# Substitutions in a minibinder against an ArnR1-like winged helix domain

The target is an ArnR1-like winged helix-turn-helix domain-containing protein from Candidatus Moranbacteria, possibly just one domain of it. The binder is a helical minibinder of 93 residues.

Target sequence: MSTNRYSRIIAVLADTKRPLSILLLTRRVNERYLKEYAPSLVGGDVKILIAQGFIEIDDKKCFLLTSLGITCSEANGEKDRSNDRFCLV

Starting binder: NIIIILIIIKFKKDMKNLPKDLEALKKIFAGPAFKKALKKKREEYKKQGKPIPKSIGDDPASDKADTERLKKLEPEYKKYLIEVFLRKIKKAL

Predicted starting complex, target first:
Amino acid sequence: MSTNRYSRIIAVLADTKRPLSILLLTRRVNERYLKEYAPSLVGGDVKILIAQGFIEIDDKKCFLLTSLGITCSEANGEKDRSNDRFCLV
Amino acid sequence: NIIIILIIIKFKKDMKNLPKDLEALKKIFAGPAFKKALKKKREEYKKQGKPIPKSIGDDPASDKADTERLKKLEPEYKKYLIEVFLRKIKKAL
């Protein structure tokens, strides 16, 4: 579940093509994947994804993919394996 | 209508849990990973010779602005929960 949540967050950021606030990111993930994640759960995942270099924060404290995050989103889409879509860092 | 009752129960639960969830979120944003990411962003502006935007500064005025931004999270999240609730009710009718 948490591994799938990382790939869902990355996919939403890749598709949206603009930085998202934590609430908008959580809303978009929940709507796309029919989930009801709390913002603190998504915030904890974003914290980890920032530390691993997949997500960066902009000057409005919105989130966007780094170059590594974009590469990860493309690799996950190509493999399309259900359980292990998170790229290694 | 049993489906509508379940939607109302879930909505009341989400609204009851909202303050605790927002407090957890504020602690995450005050944590070292986000502070490090903001420091890196400030260094990028310095490298470019640009002034650091007030929204991401580390001075007292920037801290006050971030506190006001974080206060707006609660009404925005409440608005989202209400929108989800109303859409679910509309589909159930």

The target's site spans helices bearing Ile22, Leu23, Arg27, Pro39, Ser40 and Lys47, and a strand-loop-strand stretch from Glu56 to Phe63.

Nothing here is measured: structures and binding effects alike are computational predictions. Each mutant is built on and compared with the reference, the leading design at that point. Substitutions are always in the binder.

## Asp66 to Gln

Q: What does Asp66 to Gln do to binding?

A: Predicted binding is about unchanged, and the reference stays. In helix 3, Asp66 forms a salt bridge with target Lys61, which neutral Gln only grazes. The bridge seems dispensable, though new contacts from binder Tyr80 may compensate.

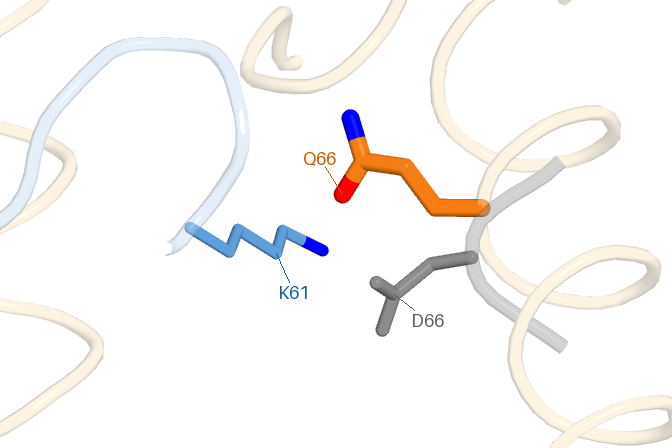
Asp66 to Gln beside target Lys61, with the old side chain gray, the new one orange and target residues blue. Each close-up shows one of several predicted models, with close polar atoms joined by dashes; the text goes by what most predictions agree on, which may be fewer bonds.

## Phe34 to Tyr

Q: How does binding shift, if at all, with Phe34 to Tyr?

A: It hardly shifts in the prediction, so Phe stays. This helix 2 ring rests against target Ile50, Ile57 and Phe63. Tyr keeps the latter two and trades Ile50 for target Lys61, suggesting that the patch accommodates an added hydroxyl without rewarding it.

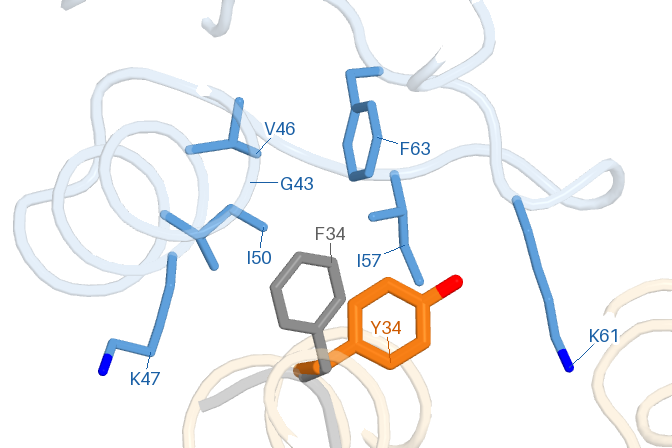
Phe34 to Tyr among target Ile50, Ile57, Lys61 and Phe63.

## Ala24 to Glu and Leu73 to Glu

Q: Do Ala24 to Glu and Leu73 to Glu raise binding?

A: They do in the model, and this mutant becomes the reference. In helix 1, Glu24 lies against target Ser40, which Ala scarcely reaches. In helix 3, position 73 exchanges a hydrophobic contact with target Leu23 for a hydrogen bond to target Ser21. Added reach and a polar partner are both plausible benefits, but cannot be separated.

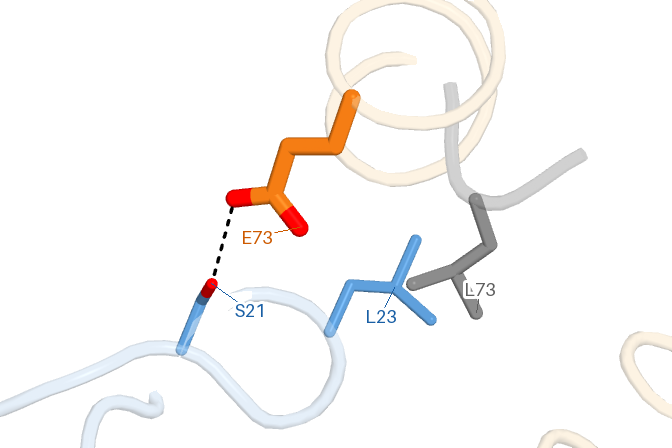
Leu73 to Glu near target Ser21 and Leu23, with the old binder laid onto the new pose.

## Ser55 to Lys and Arg69 to Asp

Q: Should I prioritize Ser55 to Lys with Arg69 to Asp?

A: There is no particular reason to; expected binding is similar, and neither is kept. Loop residue Ser55 hydrogen-bonds to the backbone of target Asp59. Lys instead lies along target Lys60 and Lys61, making a backbone hydrogen bond to the latter. In helix 3, Arg69 only brushes those lysines, and Asp finds no lasting partner, so its opposite charge apparently goes unused.

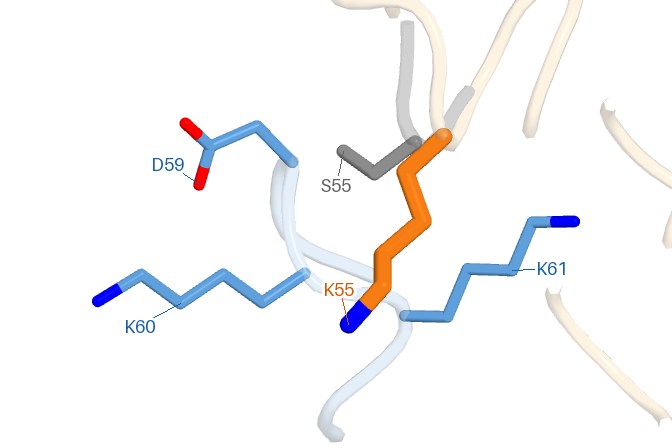
Ser55 to Lys beside target Asp59, Lys60 and Lys61.

## Asp21 to Ile and Pro53 to Ile

Q: Do Asp21 to Ile and Pro53 to Ile affect binding?

A: They seem to: predicted binding weakens greatly, and both are dropped. Asp21 in helix 1 hydrogen-bonds to the side chain and backbone of target Ser40, while loop residue Pro53 rests on target Asp59. The mutant cannot be placed reliably on the target. Ile can neither make those side-chain hydrogen bonds nor stiffen a loop as Pro does, so either substitution could be responsible.

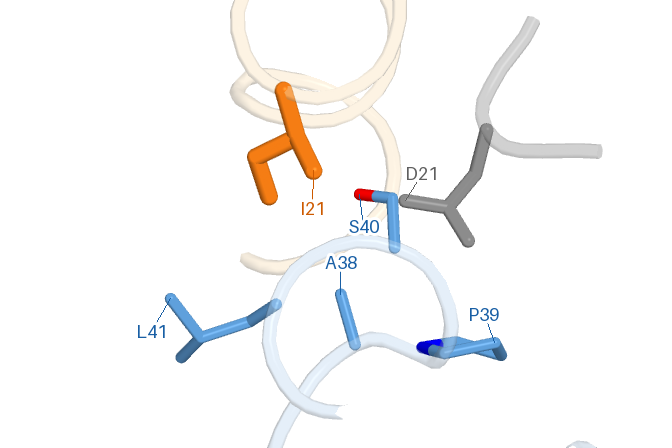
Asp21 to Ile near target Pro39 and Ser40, with the mutant laid onto the earlier design's pose.

## Arg69 to Gln

Q: What does Arg69 to Gln do to binding?

A: It leaves computed binding about the same, and the reference stands. Arg's faint contact with target Lys60 and Lys61 gives way to no consistent contact. Although binder Lys41 and Glu76 gain salt bridges with target Glu56 and Arg27, respectively, removing this peripheral charge appears to matter little.

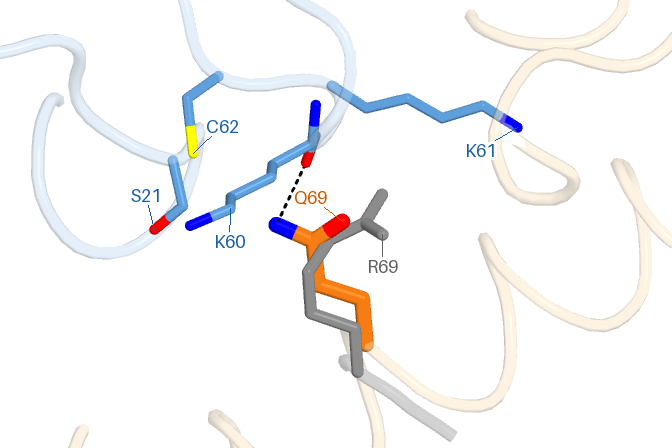
Arg69 to Gln near target Ser21, Lys60, Lys61 and Cys62.

## Phe34 to Leu and Tyr80 to Gln

Q: How does binding shift, if at all, with Phe34 to Leu and Tyr80 to Gln?

A: It shifts downward in the model, so both rings stay. Leu34 keeps target Lys47, Ile50 and Phe63 but loses Ile57. In helix 3, Tyr80 spans target Arg27 and Glu31, whereas Gln meets only Arg27. Reduced surface coverage at either position could account for the decline.

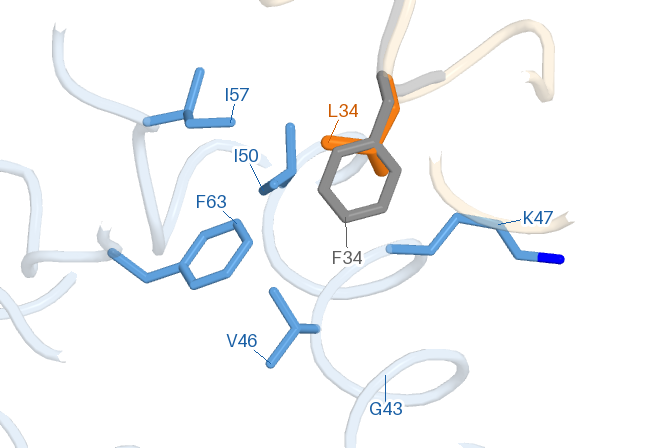
Phe34 to Leu among target Lys47, Ile50, Ile57 and Phe63.

## Phe29 to Leu

Q: Does Phe29 to Leu raise binding?

A: It is predicted to, and the mutant becomes the reference. Phe29 in helix 1 presses against target Ile22 and Phe63, which Leu only skims. Meanwhile, binder Phe34 gains target Val46. The smaller residue may let its neighbour settle better, though the contacts alone do not establish this.

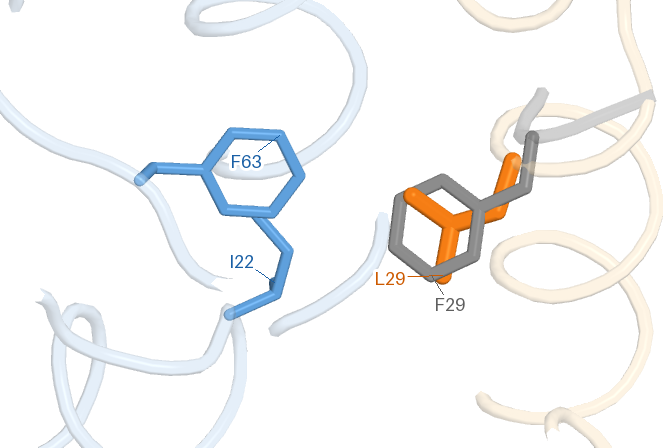
Phe29 to Leu beside target Ile22 and Phe63.

## Ser55 to Ala and Arg69 to Gln

Q: Should I prioritize Ser55 to Ala with Arg69 to Gln?

A: Yes; predicted binding rises, and both enter the reference. Ala55 gives up hydrogen bonds to target Asp59 and Lys61, while Gln69 lightly touches target Ser21 and Lys60 through Cys62. Binder Lys41 gains a salt bridge with target Glu56, and binder Glu44 no longer sits near that like charge, which may help. Gln69 alone made little difference on an earlier reference, but Ala55 is never tested alone, so the credit stays with the pair.

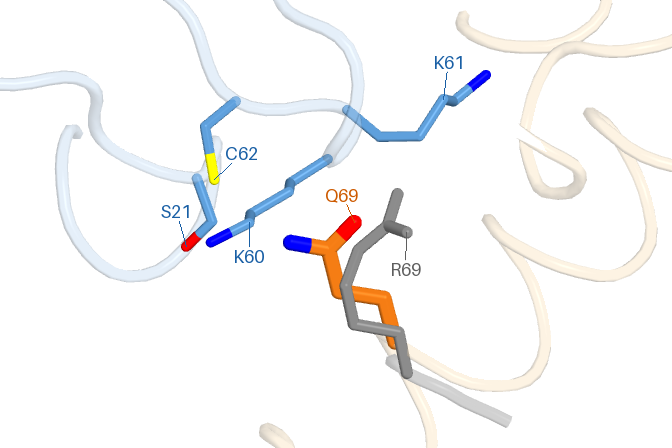
Arg69 to Gln near target Ser21, Lys60, Lys61 and Cys62.

## Leu38 to Lys and Lys41 to Pro

Q: Do Leu38 to Lys and Lys41 to Pro affect binding?

A: They appear to: modelled binding weakens, and neither is kept. Both lie in helix 2. Lys38 retains Leu's contact with target Ile57 but brings positive charge near target Lys61. Pro41 loses Lys's salt bridge to target Glu56 and hydrogen bond to the target Ile57 backbone, although binder Lys40 takes over the bridge. Repulsion, lost bonding or a proline-distorted helix could each contribute.

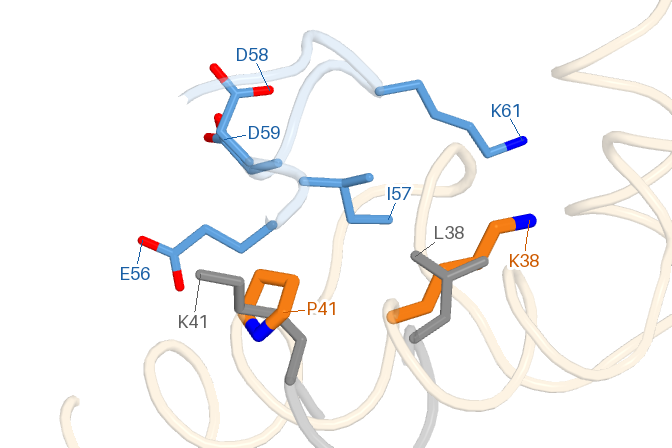
Leu38 to Lys and Lys41 to Pro near target Glu56, Ile57, Asp58 and Lys61.

## Tyr77 to Asn

Q: What does Tyr77 to Asn do to binding?

A: It sharply impairs predicted binding, so Tyr stays. From helix 3, the ring covers target Leu23 and Pro39; Asn reaches only Leu23. Binder Leu22 also loses target Pro39, and binder Leu70 loses target Leu23. A short polar side chain probably leaves this hydrophobic patch poorly covered.

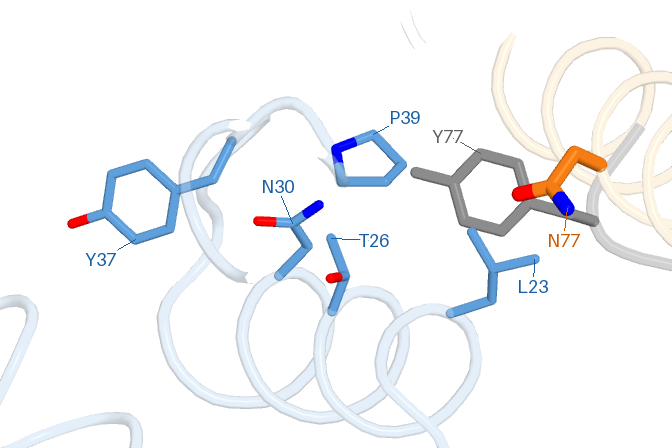
Tyr77 to Asn near target Leu23, Thr26 and Pro39.

## Glu73 to Val

Q: How does binding shift, if at all, with Glu73 to Val?

A: The computed shift is downward, and Glu stays. Val swaps the hydrogen bond to target Ser21 for contact with target Leu23, the partner of the original Leu. This suggests that a hydrogen-bond acceptor suits the position better than a hydrophobic group, though Val is also a poorer helix former.

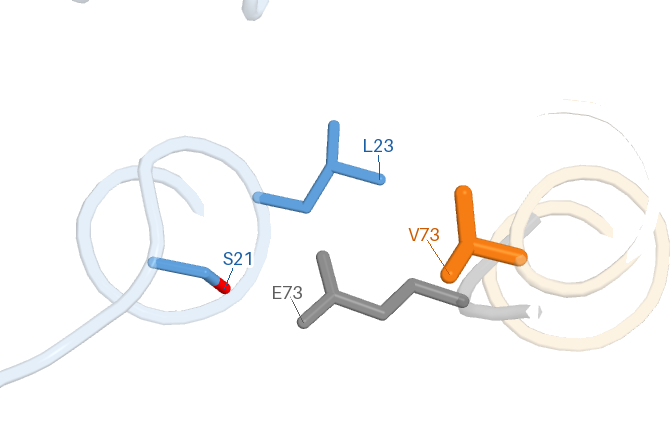
Glu73 to Val beside target Ser21 and Leu23.

## Ile28 to Val and Ser62 to Ile

Q: Do Ile28 to Val and Ser62 to Ile raise binding?

A: No, they are predicted to lower it and are set aside. Ile28 in helix 1 lies over target Ser40 and Gly44, while the shorter Val meets target Gly43. In helix 3, Ile62 cannot reproduce Ser's side-chain hydrogen bonding and only grazes its partner, target Lys61. A looser fit or the lost bond may be to blame.

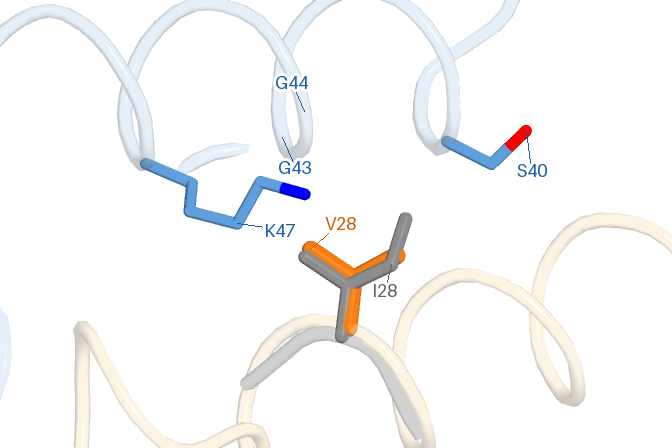
Ile28 to Val near target Ser40, Gly43 and Gly44.

## Gln69 to Tyr

Q: Should I prioritize Gln69 to Tyr?

A: No; expected binding falls, so Gln stays. Tyr replaces Gln's light contacts with firmer packing against target Ser21, but binder Leu22 loses target Leu23 and Pro39. Since Arg, Asp and Gln appear tolerated here, the broad, rigid ring may be nudging the binder out of position.

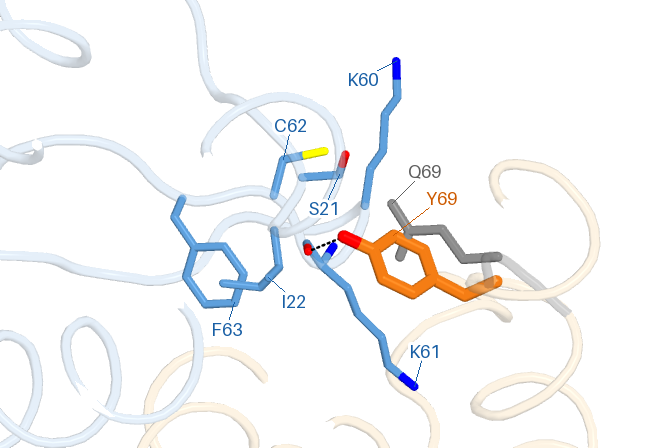
Gln69 to Tyr near target Ser21, Lys60, Lys61 and Cys62.

## Tyr45 to His

Q: Does Tyr45 to His affect binding?

A: It seems to: predicted binding weakens greatly, and Tyr stays. In helix 2, Tyr45 hardly reaches target Asp59, while His makes fuller contact. Binder Glu44 comes near the like-charged target Glu56, and binder Leu22 loses target Pro39. These changes do not readily explain so large a drop; Tyr might support the binder's own fold.

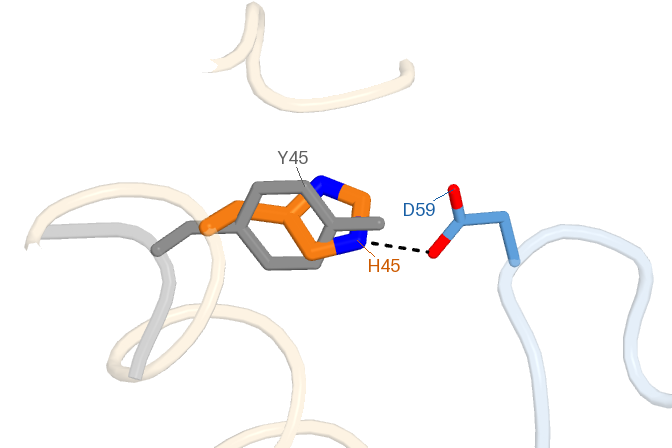
Tyr45 to His beside target Asp59.

## Ala33 to Phe and Leu38 to Phe

Q: What do Ala33 to Phe and Leu38 to Phe do to binding?

A: They severely impair it in the model, and neither is kept. In helix 2, Ala33 sits against target Lys47 and Leu38 against target Ile57. With both enlarged, no trustworthy bound arrangement emerges. Crowding is a plausible cause, but it cannot be pinned on either ring.

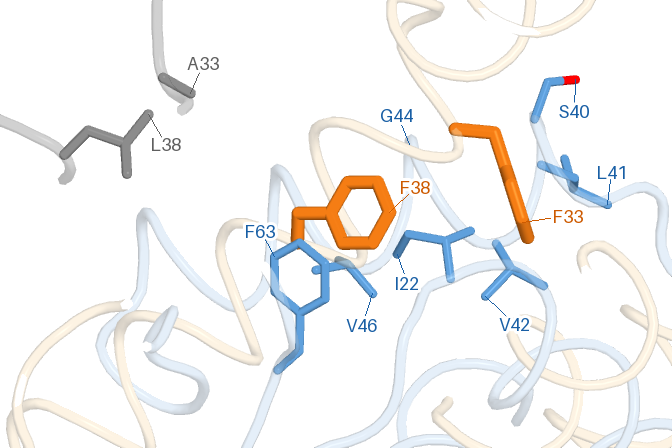
Ala33 to Phe and Leu38 to Phe, laid onto the earlier design's pose, with target Ile22, Ser40, Val46 and Phe63 among the residues drawn.

## Leu22 to Met

Q: How does binding shift, if at all, with Leu22 to Met?

A: It shifts downward in the prediction, so Leu stays. Both side chains reach from helix 1 to target Leu23 and Pro39, so the contacts do not explain the result. Branched Leu may fit more snugly than flexible Met.

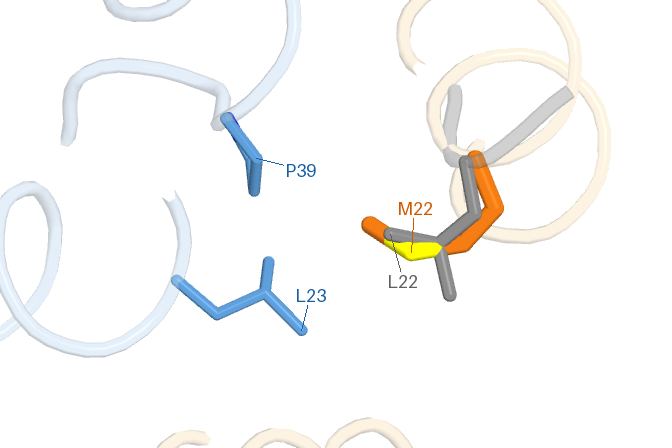
Leu22 to Met beside target Leu23 and Pro39.

## The final design

The best design carries Ala24 to Glu, Phe29 to Leu, Ser55 to Ala, Arg69 to Gln and Leu73 to Glu. It is predicted to bind far better than the starting binder, and its interface is modelled with confidence.

Final binder: NIIIILIIIKFKKDMKNLPKDLEELKKILAGPAFKKALKKKREEYKKQGKPIPKAIGDDPASDKADTEQLKKEEPEYKKYLIEVFLRKIKKAL

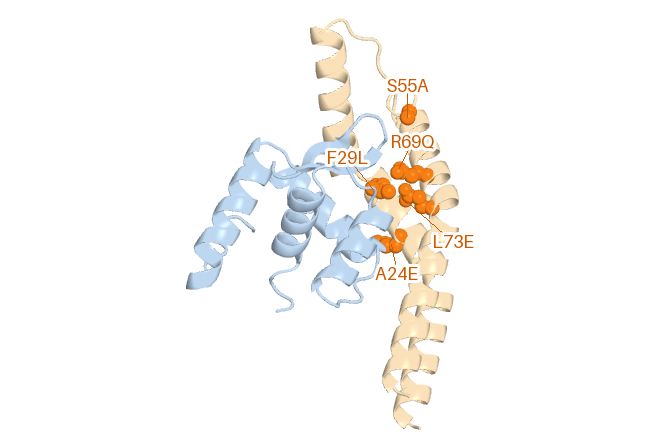
The whole final complex, with the target pale blue, the binder pale orange and side chains that differ from the start as orange spheres.

## What this target wants from a binder

The predictions favor covering two hydrophobic patches. Target Leu23 and Pro39 are best served by a large ring at binder position 77 and Leu at 22. The patch around target Val46, Ile50 and Phe63 accepts Phe or Tyr at binder 34, and does better with Leu than Phe at 29.

Around these patches, the predictions favor an acceptor such as binder Glu73 for target Ser21, and keeping binder Tyr45 despite its faint contact. Evidence from paired substitutions more tentatively supports binder Glu24, Ala55 and Gln69, along with retaining Asp21 and Ile28 at target Ser40, Lys41 at target Glu56, Ser62 at target Lys61, and Tyr80 at target Arg27.

The modelled results argue against a small polar residue at binder 77, Val at 73 and a bulky ring at 69. They also discourage paired rings at 33 and 38, Lys38 with Pro41, and Ile at both 21 and 53. Closer contact at one position is not enough, since it can come with weaker predicted binding overall.